# Substitutions in a minibinder against an Acidimicrobiaceae PEP-utilising enzyme mobile domain-containing protein

Target sequence: MEQIGRGDPTYEFGTARGTWRRLEGPGDVLDLMDRGAEGIVAVIRDAGATFLSPIFDELAGVVCTGGTIRSHIGIVSREFRVPGVIAADLSSEPPDGTLVELDGATGTVTRIEP

Starting binder: QEEEEEEESESEIINAIVVILFEIYDQLTLILRRLARLFPGYSRFIRRLIRELKDILRRIIREIREFRRRQ

All structures were computed, and each change in binding reflects how a structure prediction model rated the variant's interface, not a measurement.

## Round 1: V18I, E23A, D26E

In the starting design, which served as the first reference, binder V18 rested on target P26 and binder E23 on target T50. Binder D26 lay against target T50, S53 and H72, hydrogen-bonding to the histidine. In the prediction, the three substitutions seemed not to matter for binding, so the reference stayed. I18 and A23 only grazed their partners, while the longer E26 kept the aspartate's contacts, probably because it offered the same carboxylate.

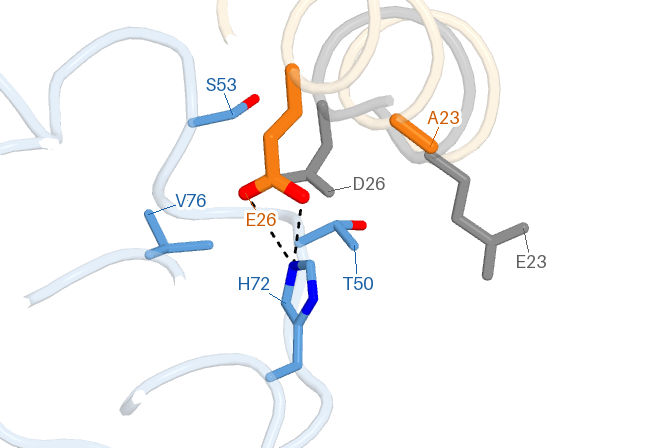
D26E and E23A near target T50, S53 and H72, with old side chains gray, new ones orange and target residues blue. Only one of the repeated predictions is pictured each time, with dashes for its possible hydrogen bonds; the text follows the consensus of the predictions, so the two can differ.

## Round 2: R33L, K54E, R65N

Binder R33 lay on target F80, and binder R65 on target L30. Binder K54, in helix 2, touched target P54, hydrogen-bonded to its backbone and formed a salt bridge with target E58. The variant's predicted interaction lost a great deal of strength against the reference. The model could not place it reliably. Putting a glutamate opposite target E58 may have turned attraction into repulsion, though the lost arginines could also have contributed.

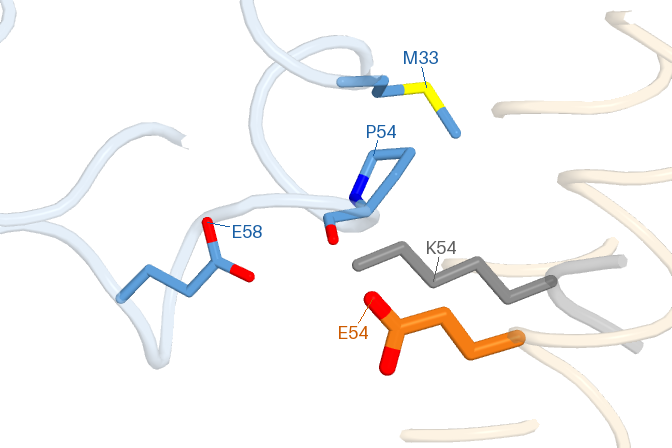
K54E with target M33, P54 and E58.

## Round 3: D26E, T29I, I56G

Binder D26 contacted target T50, S53 and H72, binder T29 hydrogen-bonded to target S53, and binder I56 had no lasting target contact. With these substitutions, the predicted association improved, and the variant became the reference. E26 kept the hydrogen bond to target H72, I29 packed against target F80, and binder R33 gained a salt bridge with target E79. A hydrophobic isoleucine beside an aromatic ring is a plausible source of the gain, but it was not tested alone.

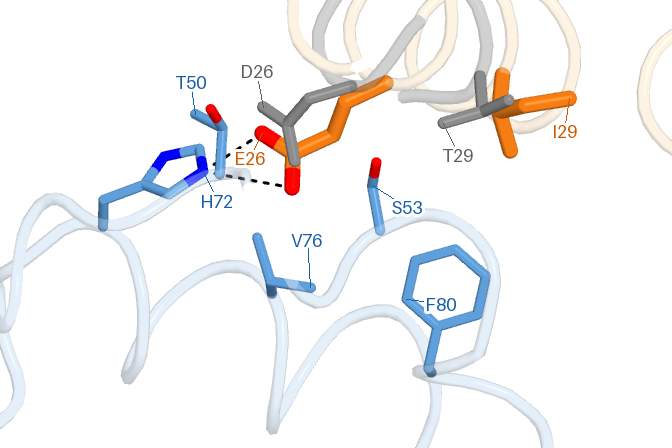
D26E and T29I with target T50, S53, H72 and F80.

## Round 4: F22W, R33Q

Binder F22 sat among target P26, M33, F51 and P54, while binder R33 touched target F80 and paired with target E79. Against the target, these substitutions made for a much worse predicted binder, with no dependable bound arrangement. Tryptophan may have been too bulky for the hydrophobic site, and glutamine lacked the charge for a salt bridge. Either could have been responsible.

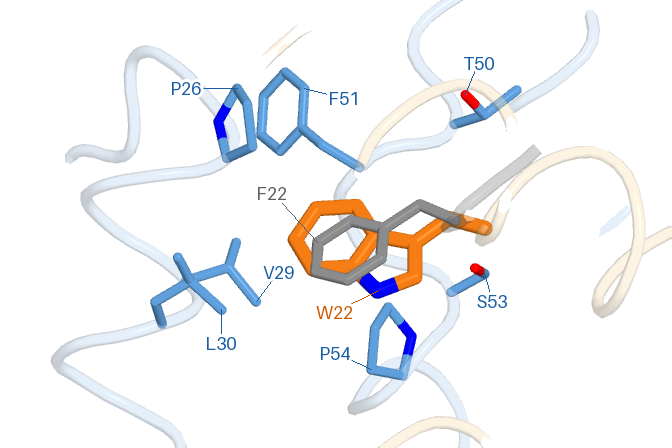
F22W among target P26, T50, F51 and P54.

## Round 5: I61L, R65Y

Binder I61 touched target M33. Binder R65 lay on target L30 and formed salt bridges with target D31 and D34. For this variant, the modelled interface bound better, and it became the reference. L61 settled on target L30, while Y65 lay against target G27 and hydrogen-bonded to its backbone. Glycine leaves the backbone accessible to a flat ring, so closer packing by the two new residues may have outweighed the lost salt bridges.

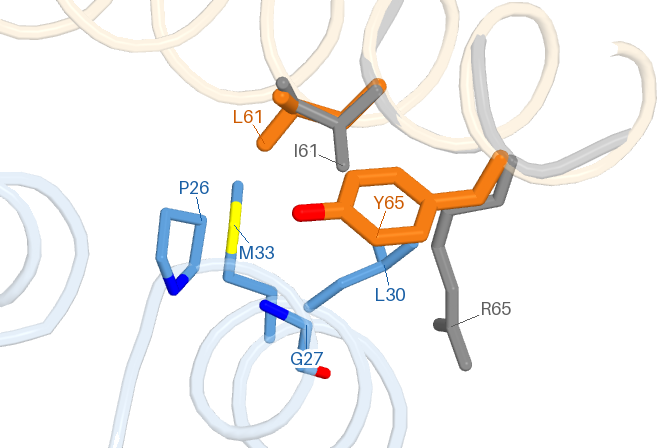
R65Y and I61L with target G27, L30 and M33, the old binder laid onto the new pose.

## Round 6: F22N, K54F

Binder F22 now contacted target P26, T50, F51 and P54. Binder K54 touched target M33 and P54 and paired with target E58. This combination was notable because it severely impaired predicted binding. No trustworthy complex emerged. A small polar asparagine probably could not replace the ring's hydrophobic packing, and phenylalanine could supply neither the lysine's charge nor its hydrogen bond. The two effects could not be separated.

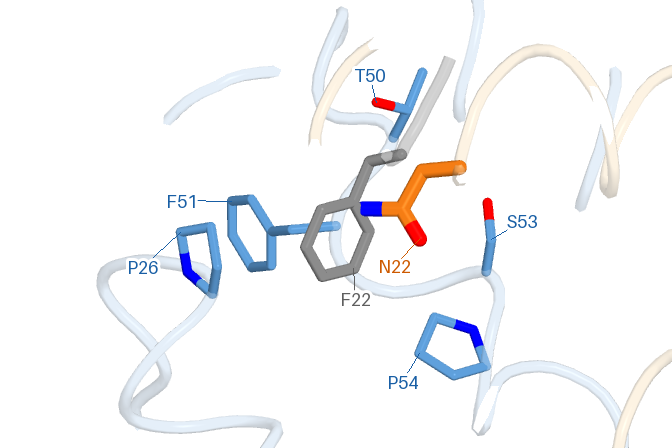
N22 from the F22N substitution, with target P26, T50, F51 and P54.

## Round 7: R33V, R37K

Binder R33 rested on target F80, and binder R37 formed a salt bridge with target E79. These substitutions seemed to hurt predicted binding. V33 still touched F80 and K37 still paired with E79, so the contacts did not explain the decline. Arginine's reach and broad charged group may suit this aromatic and acidic patch better.

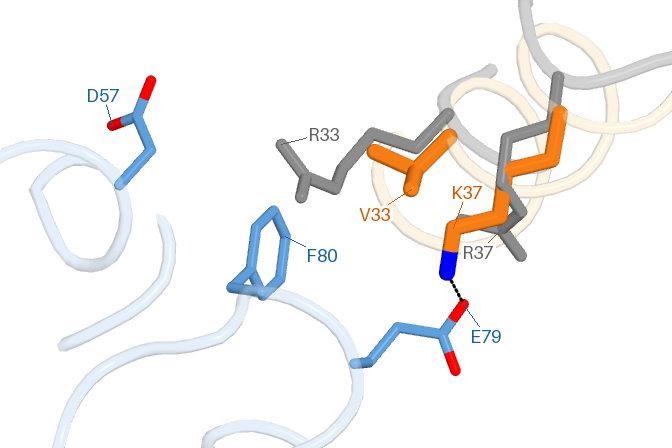
R33V and R37K with target E79 and F80.

## Round 8: E26Q, L57Y, Y65V

Binder E26 hydrogen-bonded to target H72, binder L57 rested on target P54, and binder Y65 lay against target G27. The computed interaction lost much of the reference's strength. Q26 still touched H72 but lost the hydrogen bond and its contact with target T50. Y57 hydrogen-bonded to target S53, V65 touched target L30, and binder Y25 came off target P54. The missing carboxylate or crowding by the new tyrosine may have unsettled the middle of the interface.

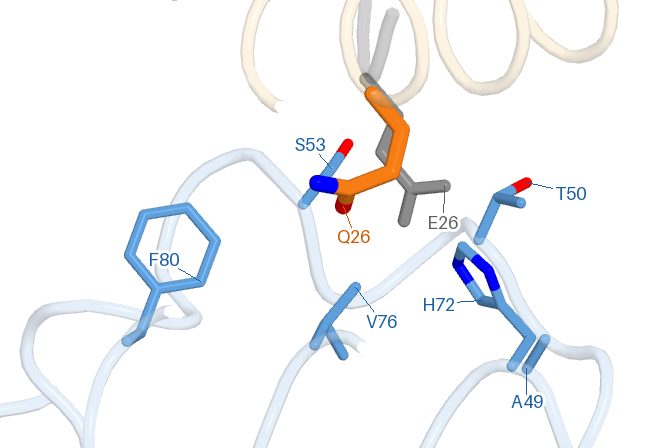
E26Q with target T50, S53, H72 and V76.

## Round 9: E8R, Q27A, L61V

Binder E8 and Q27 had no persistent target contacts, whereas binder L61 packed against target L30. With these substitutions, the modelled association deteriorated. R8 and A27 remained out of contact. V61 still reached target L30, but binder L57 lost its hold on target P54. Valine, shorter and less suited to a helix than leucine, may have seated helix 2 less well.

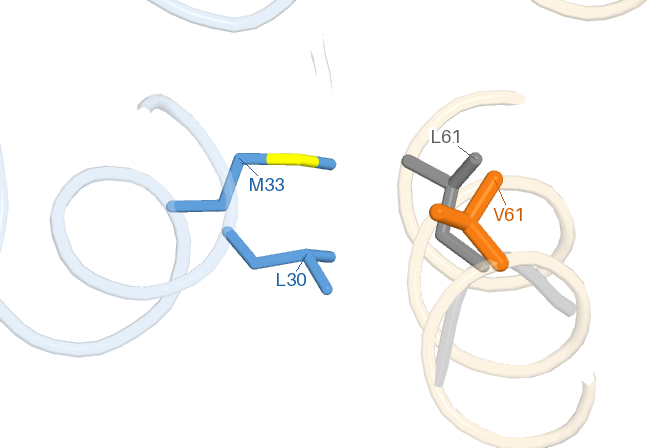
L61V with target L30 and M33.

## Round 10: E8R, Y65M

Binder E8 did not engage the target, and binder Y65 hydrogen-bonded to the backbone of target G27. The pair made for an essentially unchanged predicted binder and was not kept. R8 formed no contact, and M65 rested on target P26. The tyrosine's hydrogen bond thus appeared dispensable when another sizeable hydrophobic side chain took its place.

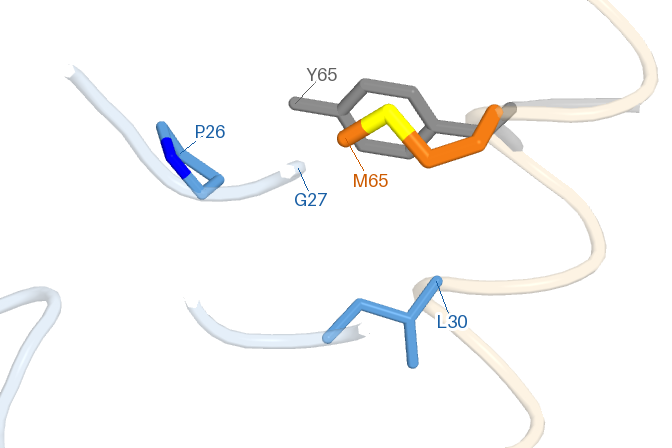
Y65M with target P26, G27 and L30.

## Round 11: E2P, L28R

Binder E2 and L28, both in helix 1, had no regular partner on the target. For this variant, the predicted interface bound no differently, and the reference stayed. Neither new residue engaged the target. Proline probably did little harm so near the start of the helix.

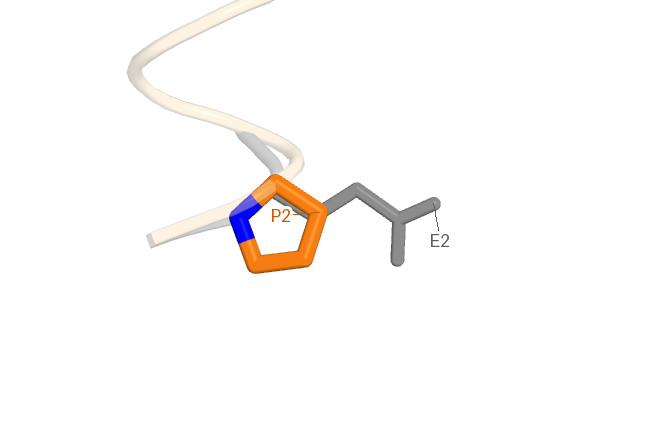
E2P, with no target residue close enough to draw.

## Round 12: V18I, F39H, Y65L

Binder V18 touched target P26, binder Y65 lay against target G27, and binder F39 sat in a loop without steady target contact. This set was of interest because it improved predicted binding, and it became the reference. I18 stayed on P26, H39 made no contact, and L65 only brushed target P26, G27 and L30. These contacts did not account for the gain, and V18I had brought no evident benefit in the round 1 combination.

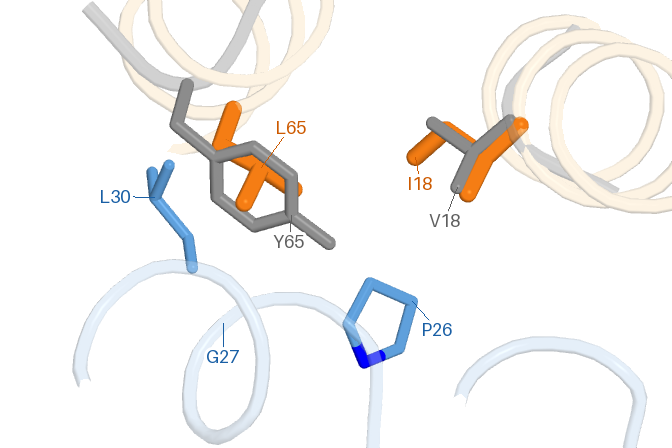
Y65L and V18I with target P26, G27 and L30.

## Round 13: L30F, L57T

Binder L30 packed against target E79 and F80, and binder L57 against target P54. The substitutions seemed to make no difference to predicted binding and were dropped. F30 kept the leucine's partners, while T57 fell out of contact. Binder K54 gained a salt bridge with target D57, which may have compensated, or the packing at binder position 57 may have contributed little.

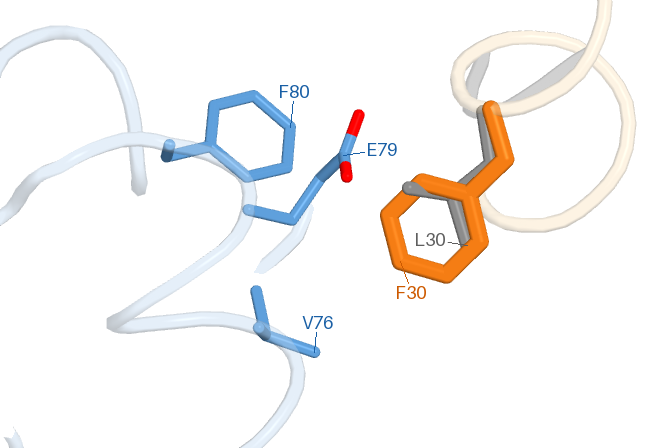
L30F with target V76, E79 and F80.

## Round 14: I17Q, I24G, R47K

Binder I17, I24 and R47 all lacked lasting target contacts. The variant's predicted interaction lost strength against the reference. The replacements made no contacts either, but binder E26 lost touch with target T50. The effect was probably indirect, since a mid-helix glycine and the loss of hydrophobic isoleucines could have loosened helix 1.

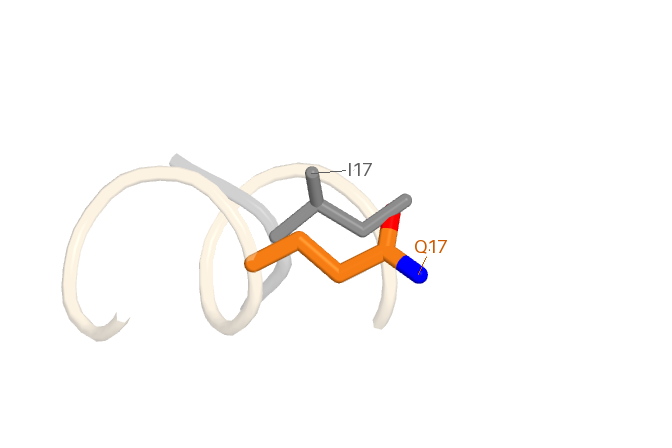
I17Q, with no target residue within drawing range.

## Round 15: Q1N, L30F

Binder Q1 was at the chain's tip, out of contact, and binder L30 touched target E79 and F80. With this pair, the computed association seemed to hold, leaving the reference in place. N1 stayed clear of the target and F30 kept both partners, suggesting room for a ring but no reward for it.

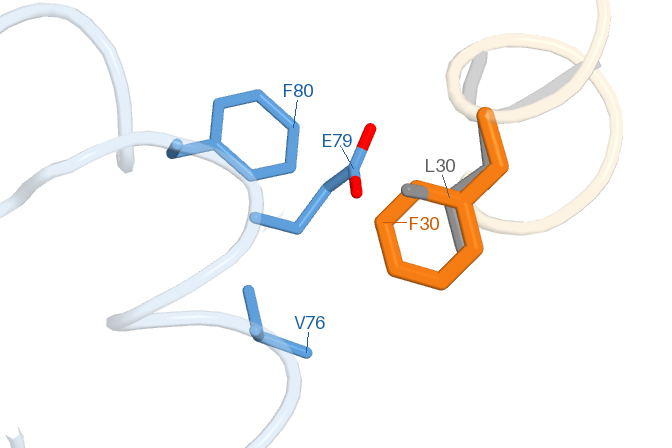
L30F beside target E79 and F80.

## Round 16: L28R, L30F

Binder L28 had no target partner, while binder L30 lay on target E79 and F80. The combination made for a predicted binder about equal to the reference, which stayed. R28 remained unengaged and F30 additionally reached target V76, apparently without adding anything useful.

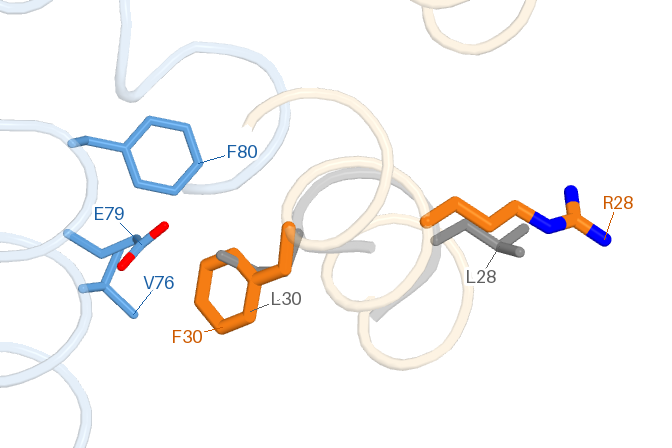
L30F and L28R, with target V76, E79 and F80.

## Round 17: E23D, L61W, L65Q

Binder E23 grazed target T50, binder L61 packed against target L30, and binder L65 brushed target P26, G27 and L30. For this variant, the modelled interface bound far worse. D23 hydrogen-bonded to T50, W61 spread over target P26, G27 and L30, and Q65 lost contact. Binder R62 gave up its packing on target L30 and its salt bridge with target D34. The large tryptophan may have displaced helix 2, costing more than the new contacts returned.

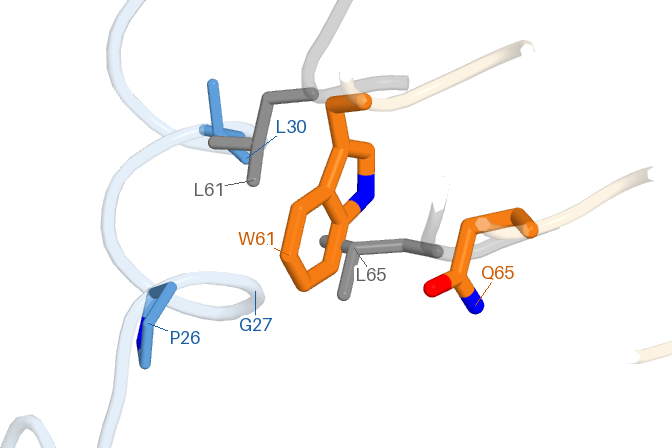
L61W and L65Q with target P26, G27 and L30.

## Round 18: E12A, Y42N, R47K

Binder E12, Y42 and R47 had no sustained contact with the target. These substitutions were worth noting because they did not move predicted binding, and they were not kept. The new residues also stayed off the interface. This tolerance of R47K pointed to the isoleucine replacements as the likelier problem in round 14.

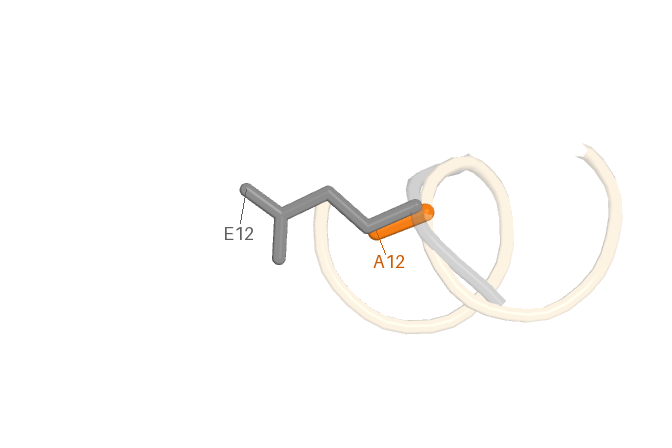
E12A, with no target residue near enough to show.

## Final design

The best design was the round 12 variant, which differed from the start by V18I, D26E, T29I, F39H, I56G, I61L and R65L. It was predicted to bind far better than the starting design, with a confidently modelled interface.

Final binder: QEEEEEEESESEIINAIIVILFEIYEQLILILRRLARLHPGYSRFIRRLIRELKDGLRRILREILEFRRRQ

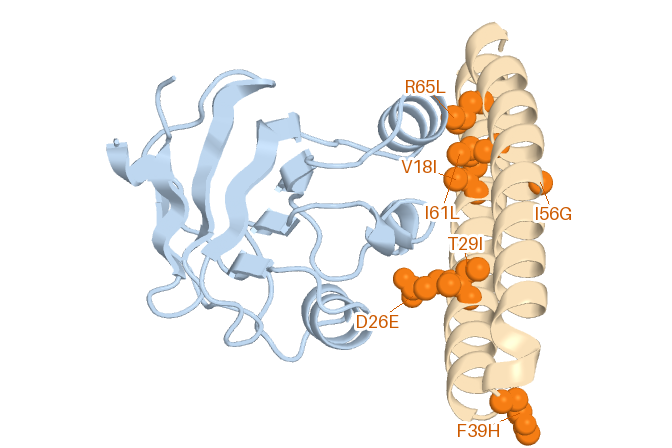
The final complex, with the target pale blue, the binder pale orange and side chains that differ from the start as orange spheres.

## What the predictions favored

Because substitutions came in groups, preferences at single positions remained inferences. On binder helix 1, the predictions favored phenylalanine at 22 among target P26, T50, F51 and P54, flanked by binder I18 on target P26 and binder Y25 on target S53 and P54. Binder position 26 suited a carboxylate hydrogen-bonded to target H72. The target's E79 and F80 patch suited isoleucine at binder 29, leucine or phenylalanine at 30, and arginines at 33 and 37.

On helix 2, they favored positive charges facing the target's acids, with binder K54 opposite target E58 and binder R58 and R62 opposite target D34. Leucine at binder 61 suited target L30, and binder 65 accepted tyrosine, methionine or leucine, the last appearing in the best design.

The predictions disfavored combinations that replaced binder F22, R33 or K54, removed the charge at 26, or put valine or tryptophan at 61. Several positions outside the interface tolerated change, but replacing binder I17 and I24 together with glutamine and glycine looked costly, even though neither touched the target.